Mutating a minibinder against an NADH:ubiquinone oxidoreductase subunit

The target is the NADH:ubiquinone oxidoreductase 30kDa subunit domain-containing protein from the TACK group.

Target sequence: MGREEEVVEAVRGALGPKLLEGSIAKPGRVVLRVERGAHREAIKALRGRFGELHLFSIVGADLGDRLELTYNLWLYGPRLHVMLKVGIPIEKPEVETITDIVPGSTLYEREVYEMLGVVFKGHPNLRRLFLPEDWPEGVYPLRKGAKLEGVA

Starting binder sequence: GAEFLEDQTIRYIVVIKKKFGLSKDLVKEFVKEVKESGAKKVKSLADVASEEFEKLVKNSKASEKDKEKMRGMFFRFFGQQAFVLAMDE

Predicted structure:
Amino acid sequence: MGREEEVVEAVRGALGPKLLEGSIAKPGRVVLRVERGAHREAIKALRGRFGELHLFSIVGADLGDRLELTYNLWLYGPRLHVMLKVGIPIEKPEVETITDIVPGSTLYEREVYEMLGVVFKGHPNLRRLFLPEDWPEGVYPLRKGAKLEGVA
Amino acid sequence: GAEFLEDQTIRYIVVIKKKFGLSKDLVKEFVKEVKESGAKKVKSLADVASEEFEKLVKNSKASEKDKEKMRGMFFRFFGQQAFVLAMDE
Repeated sequence: MGREEEVVEAVRGALGPKLLEGSIAKPGRVVLRVERGAHREAIKALRGRFGELHLFSIVGADLGDRLELTYNLWLYGPRLHVMLKVGIPIEKPEVETITDIVPGSTLYEREVYEMLGVVFKGHPNLRRLFLPEDWPEGVYPLRKGAKLEGVA
Repeated sequence: GAEFLEDQTIRYIVVIKKKFGLSKDLVKEFVKEVKESGAKKVKSLADVASEEFEKLVKNSKASEKDKEKMRGMFFRFFGQQAFVLAMDE
């Protein structure tokens, strides 16, 4: 069993049916799609099994039918990139924070919040980060259908 | 794919425009060139966006400090978006 497959199977063992999809995109890169909330369990399982990890970005996208977050993790031990994906409903765009287990996520979560309107429940100080002070409330620039002509 | 990255890039430049007070004409030129970057150009979307953003910065009346802030914001955003989208293809 290769190192990529070992990562997928470790998360499958920890999450069971909460792991919705696990695949090897290419050598050195694993994609995991999990139930909302189970991303916290996945991160803990990866750290417990493979040692220290580094979160180097959280990227959000509006896919039309849902929002999707990608937590980009580097696993130092096996030297692998893990893309941990979580789907979030458009109508109630909430997800649990990971700031309590990965403190370096604090500013990444604020950025996703302001750009896409995702509420990270439990974040210690969830507020806008890069948007100008006079940017209108409720306008999330990276949402599909955001009307930006009158903002600038 | 490439259409999604283009849309996200065009949306993000509006944030930069408002934050740094960039002229409407500079932003219109950037958007025009990014939209025209498809199959009709030899260069990739990433190359066009990077080159046109640097032209926008150079032609702006922003201070050198603000120019560096614009570069930091844009290239961090664009690098992350292109990285994730390239992996999904």

All structures and binding outcomes here are computed predictions, not measurements.

The first design changes R to K at binder position 76, in helix 4. Taken on its own, this mutation is predicted to strongly disfavor binding. The lysine keeps arginine's salt bridge to target E111 and adds packing on F130, so the local contacts do not explain the drop. Farther off, binder K18 loses its salt bridge to target D134, which may contribute. The starting binder remains the reference.

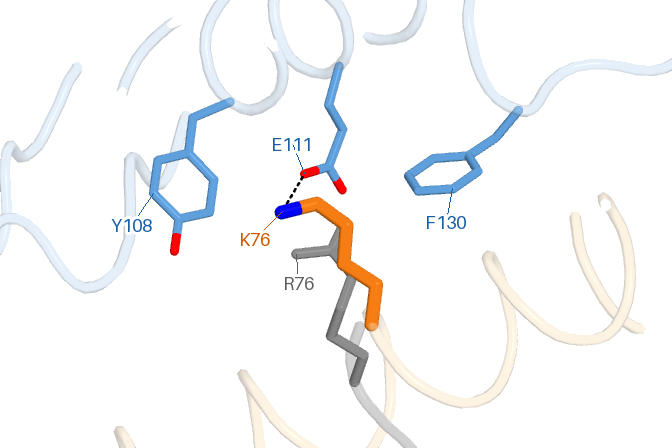
R to K at position 76 near target Y108, E111 and F130, with the old side chain gray, the new one orange and target residues blue. Only one of the repeated predictions is pictured each time, with dashes for its possible hydrogen bonds; a bond that most other predictions lack is treated as absent in the text.

Next is R to E at position 76. Think of it as a large downgrade to predicted binding. No reliable pose emerges, plausibly because an acid now faces target E111 in place of its positive partner.

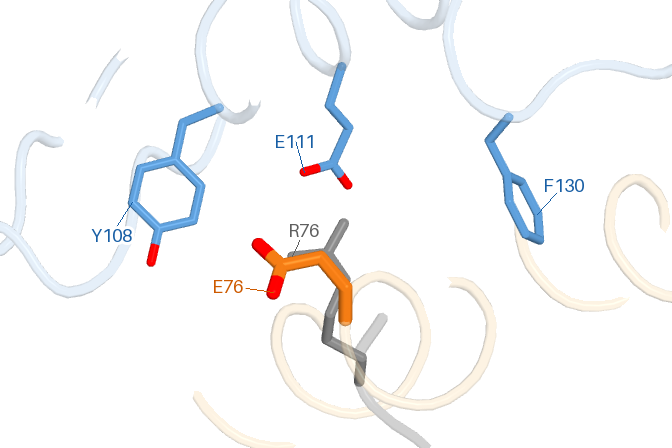
R to E at position 76, with target Y108, E111 and F130.

Further along helix 4, V becomes D at position 84. Taken alone, this variant is expected to bind about as tightly as the reference. Valine packs on target V59 and M83, aspartate on V59 and T70. The site seems to tolerate a small polar group, but V84 stays.

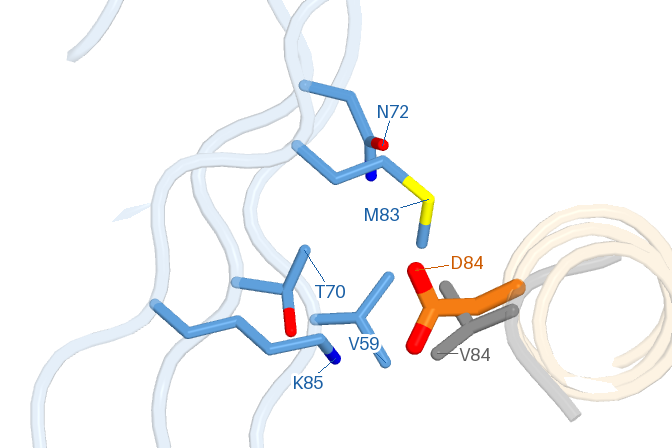
V to D at position 84, with target V59, T70, N72 and M83.

The same site takes V to T at position 84. On its own, the mutation appears to favor binding in the model. Threonine keeps valine's branched shape and its packing on target V59, trades M83 for T70, and hydrogen-bonds to N72. That bond may help, though binder R11 also gains contact with target K144. This design becomes the reference.

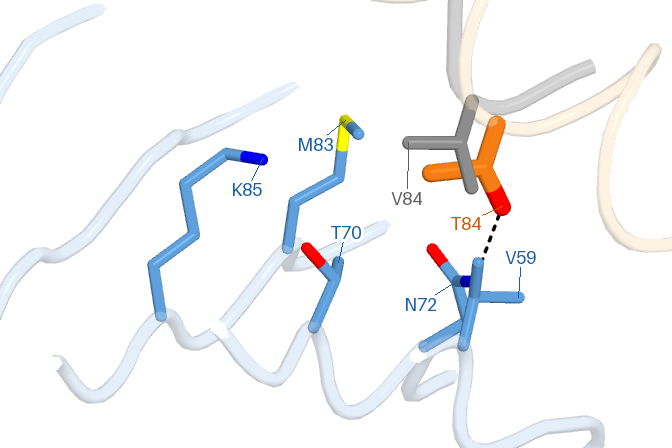
V to T at position 84, with target V59, T70, N72 and M83.

In helix 1, R becomes L at position 11. This counts as a major downgrade to predicted binding. Arginine lies against target P141, L142, K144 and L148 and hydrogen-bonds to the backbone of R143 and K144. Leucine, shorter and with no side-chain donor, holds no lasting contact, and the binder shifts on the target.

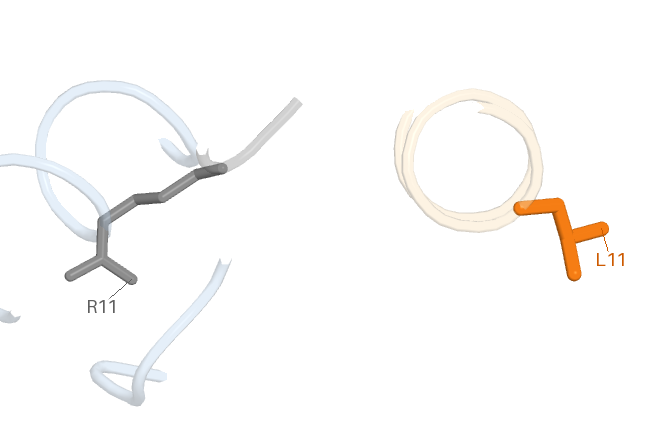
R to L at position 11, with the old binder laid onto the new pose.

The next design has Q to H at position 81, in helix 4. The variant is predicted to bind about as well as the reference. Glutamine only grazes target V59, G60 and L142, and histidine's packing on V59 seems to add little. Q81 stays.

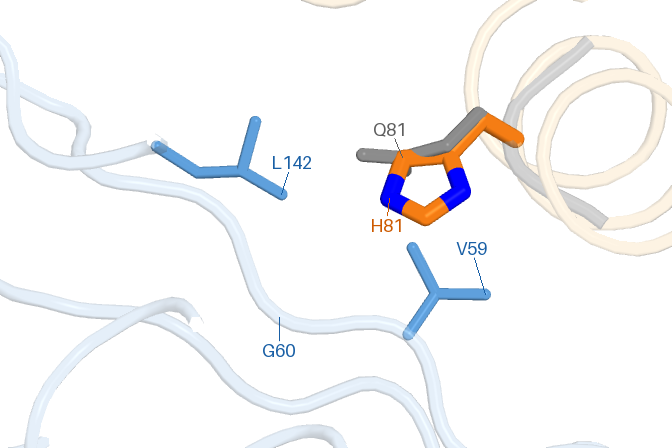
Q to H at position 81, with target V59, G60 and L142.

Back in helix 1, R becomes F at position 11. By itself, this is predicted to weigh heavily against binding. The model cannot place the binder with confidence. A ring offers packing surface but cannot replace arginine's hydrogen bonds to the target loop, a likely cause.

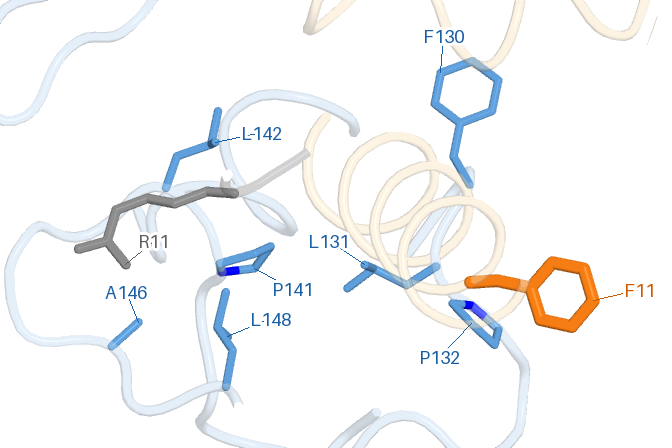
R to F at position 11, laid onto the earlier pose, with target P141, L142, A146 and L148.

One design combines V to Y at position 14, Q to K at position 80 and M to Q at position 87. Think of the set as an upgrade to predicted binding. In helix 1, tyrosine extends valine's packing on target L148 to E149 and A152. In helix 4, lysine keeps glutamine's contact with target S57, adds a hydrogen bond to the I58 backbone and pairs with E111, which binder R76 releases. Binder Q87 packs on target R29 and M83 as methionine did, with an added hydrogen bond to R29. The credit cannot be divided from this design, and all three carry into the new reference.

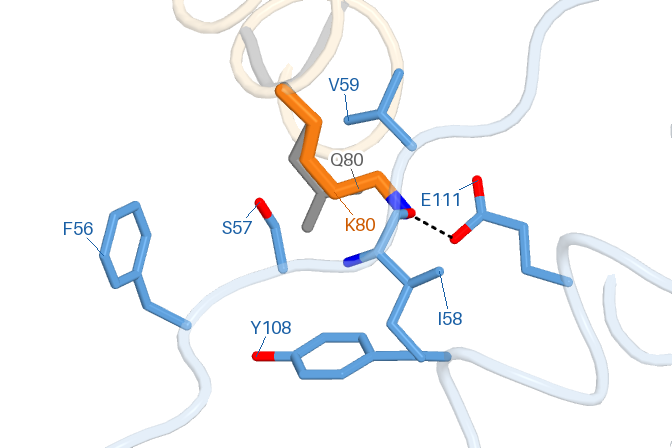
Q to K at position 80, with target S57, I58, V59 and E111.

Then come F to Y at position 4, F to Y at position 83 and T to I at position 84. This variant is expected to bind far less tightly than the reference. The tyrosines keep the old packing, position 4 on target A61 and position 83 on F56 and H81. Isoleucine keeps V59 but loses T70 and the N72 hydrogen bond. Its bulk or the new hydroxyls could be responsible, and none is kept.

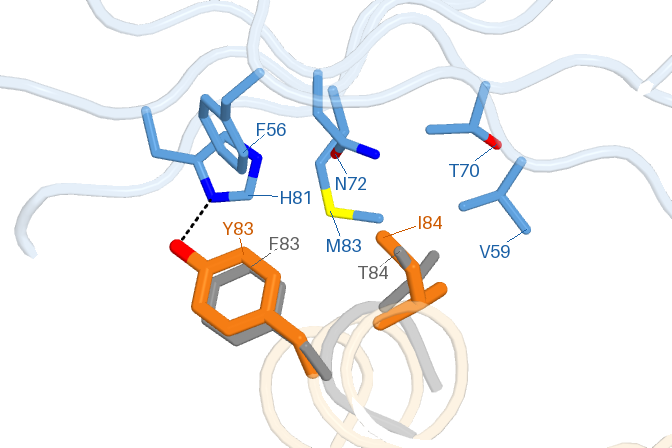
T to I at position 84 and F to Y at position 83, with target F56, V59, T70, N72 and H81.

Another set is Y to F at position 12, E to K at position 51 and Q to R at position 81. Together, these appear to disfavor binding in the model. Position 12, in helix 1, still packs on target M115, and position 51, in helix 3, stays off the interface. Binder R81 gains a salt bridge to target E111. These contacts do not account for the decline, and the reference stands.

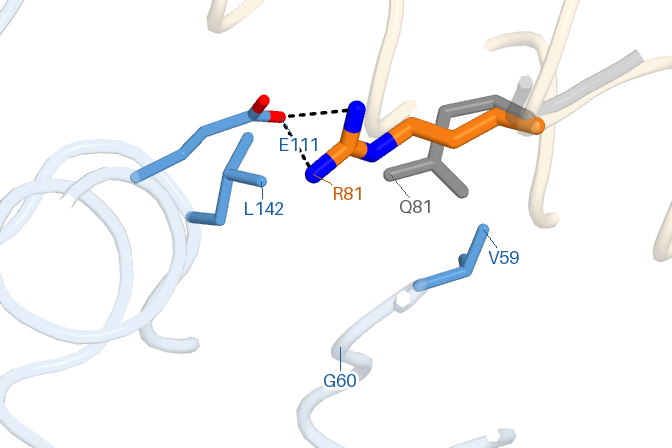
Q to R at position 81, with target V59, G60, E111 and L142.

In helix 1, K becomes V at position 19. Read this as a steep downgrade to predicted binding. Lysine hydrogen-bonds to the backbone of target F130 and rests on P132. With valine the pose is uncertain, perhaps because the side chain lacks both reach and an amine.

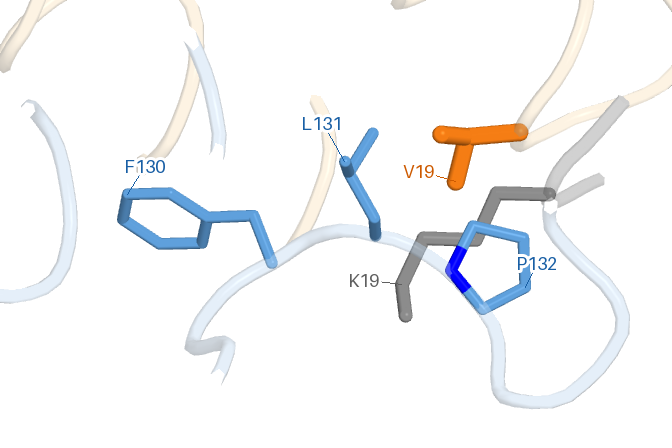
K to V at position 19, with target F130, L131 and P132.

Next is K to V at position 80. Alone, this variant is predicted to bind much more weakly than the reference. Valine packs on target S57 and V59 but gives up the I58 hydrogen bond and the E111 salt bridge. Binder R76 pairs with target E111 again, evidently without making up the difference. Lysine's polar contacts seem to matter here, and it stays.

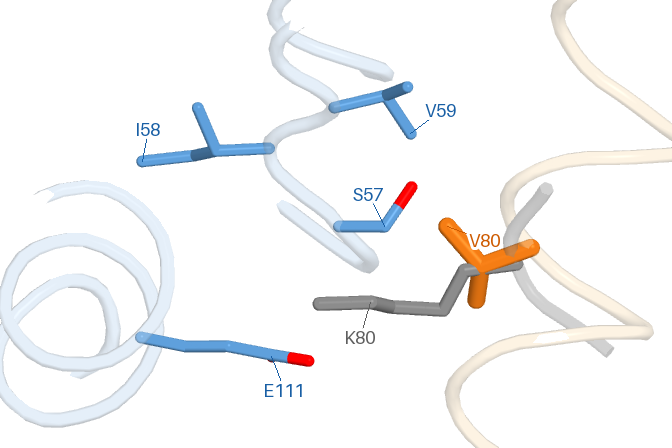
K to V at position 80, with target S57, I58, V59 and E111.

The following design joins R to W at position 11, K to Y at position 18 and R to E at position 76. The combination is predicted to strongly disfavor binding. No dependable pose remains. It removes binder R11, with its bonds to the target backbone, and K18, which pairs with target D134 and packs on W135 in the reference. Since E76 alone already unsettles the pose, the share of the other mutations is unknown.

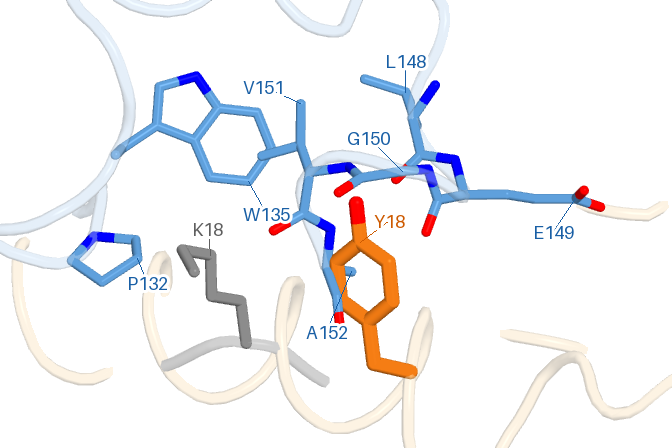
K to Y at position 18, laid onto the earlier pose, with target P132, W135, V151 and A152.

In helix 4, M becomes A at position 70. Think of this as neutral for predicted binding. Neither side chain makes lasting contact with the target, which fits the result. M70 stays.

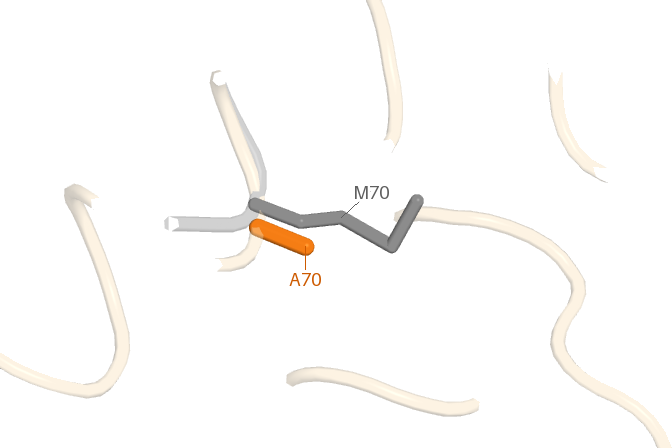
M to A at position 70, with no target residue close enough to draw.

Near the start of helix 1, F becomes L at position 4. Taken alone, the variant is expected to bind more tightly than the reference. Phenylalanine packs on target A61, whereas leucine only brushes A61, D62, L63 and K144. Meanwhile, binder R11 regains target K144 and binder R76 regains its E111 salt bridge. The smaller side chain may let the helix settle better. This becomes the reference.

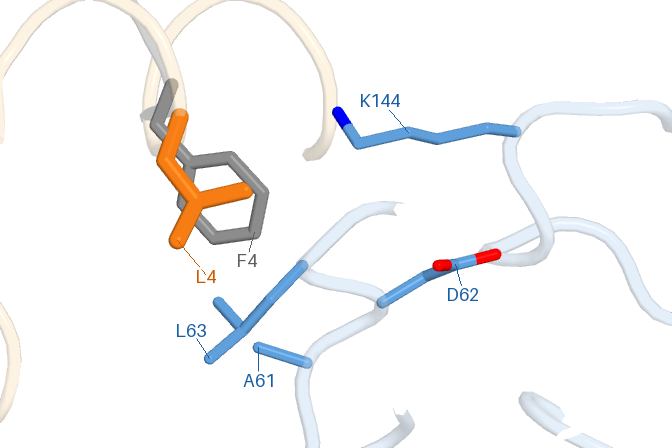
F to L at position 4, with target A61, D62, L63 and K144.

Then K becomes D at position 19. On its own, this is predicted to sharply disfavor binding. As with valine, there is no trustworthy pose. Aspartate is also short and cannot donate lysine's hydrogen bond to the target F130 backbone, suggesting a shared cause.

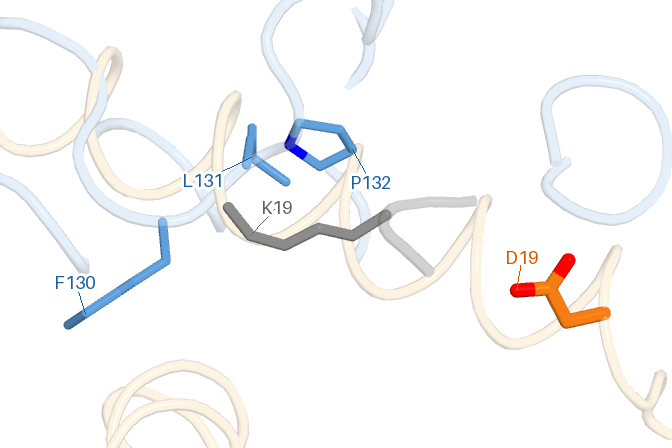
K to D at position 19, laid onto the earlier pose, with target F130, L131 and P132.

A reversal follows, T to V at position 84. Consider it a neutral mutation for predicted binding. Valine loses the hydrogen bond to target N72 but keeps V59 and T70 and adds M83. Threonine's earlier advantage therefore seems to depend on the rest of the binder. T84 stays.

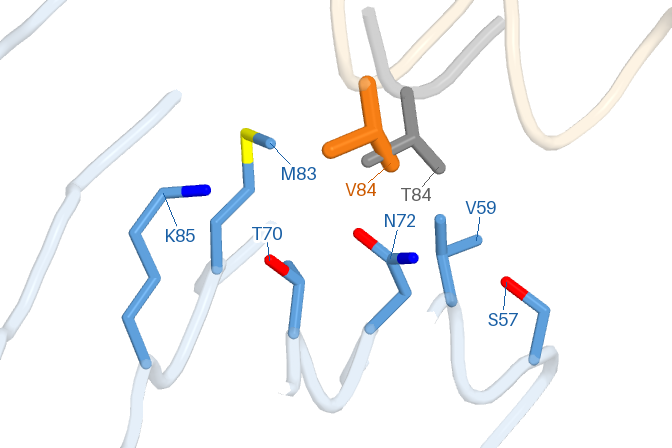
T to V at position 84, with target V59, T70, N72 and M83.

Position 11 is mutated again, R to I. The variant is predicted to bind far less tightly than the reference. Isoleucine still packs on target P141, L142 and L148 but loses the hydrogen bonds to the backbone of P141, R143, K144 and A146. Binder K17 and K18 also stop packing on target A152. Packing alone appears insufficient at this site.

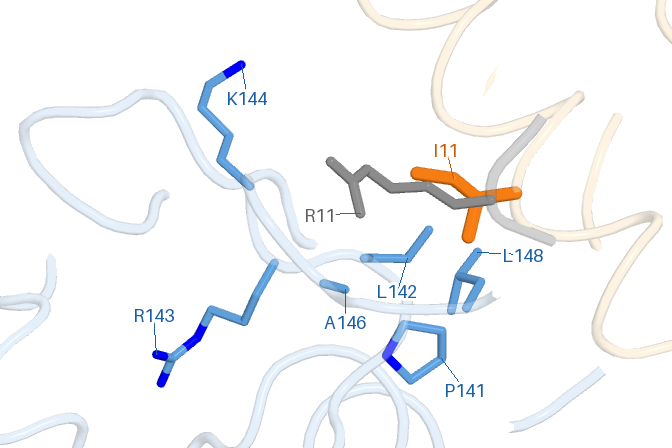
R to I at position 11, with target P141, L142, R143, K144, A146 and L148.

The best design carries L4, Y14, K80, T84 and Q87. It is predicted to bind far better than the start, with a confidently modelled interface.

Final binder sequence: GAELLEDQTIRYIYVIKKKFGLSKDLVKEFVKEVKESGAKKVKSLADVASEEFEKLVKNSKASEKDKEKMRGMFFRFFGKQAFTLAQDE

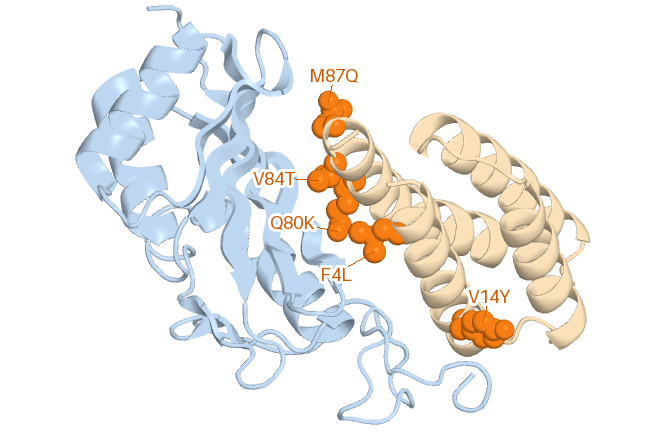
The final complex, with the target pale blue, the binder pale orange and the side chains that differ from the start as orange spheres.

The predictions favor long, positively charged side chains on binder helices 1 and 4. Binder R11 bonds to the target backbone between P141 and A146, K19 bonds to the F130 backbone, and R76 and K80 pair with target E111. Binder K18 pairs with target D134, though it is never mutated alone.

Around these, the models favor leucine over phenylalanine at binder position 4 and a small residue such as threonine or valine at 84. Binder Y14 and Q87 are supported only as part of a set. Binder V15, M73 and F77 supply hydrophobic packing on target W135, F130 and L142 respectively, but are untested.

The predictions argue against hydrophobic replacements at binder positions 11, 19 and 80, and against acids at 19 and 76. Keeping the charge is no guarantee, since even lysine in place of R76 is strongly disfavored.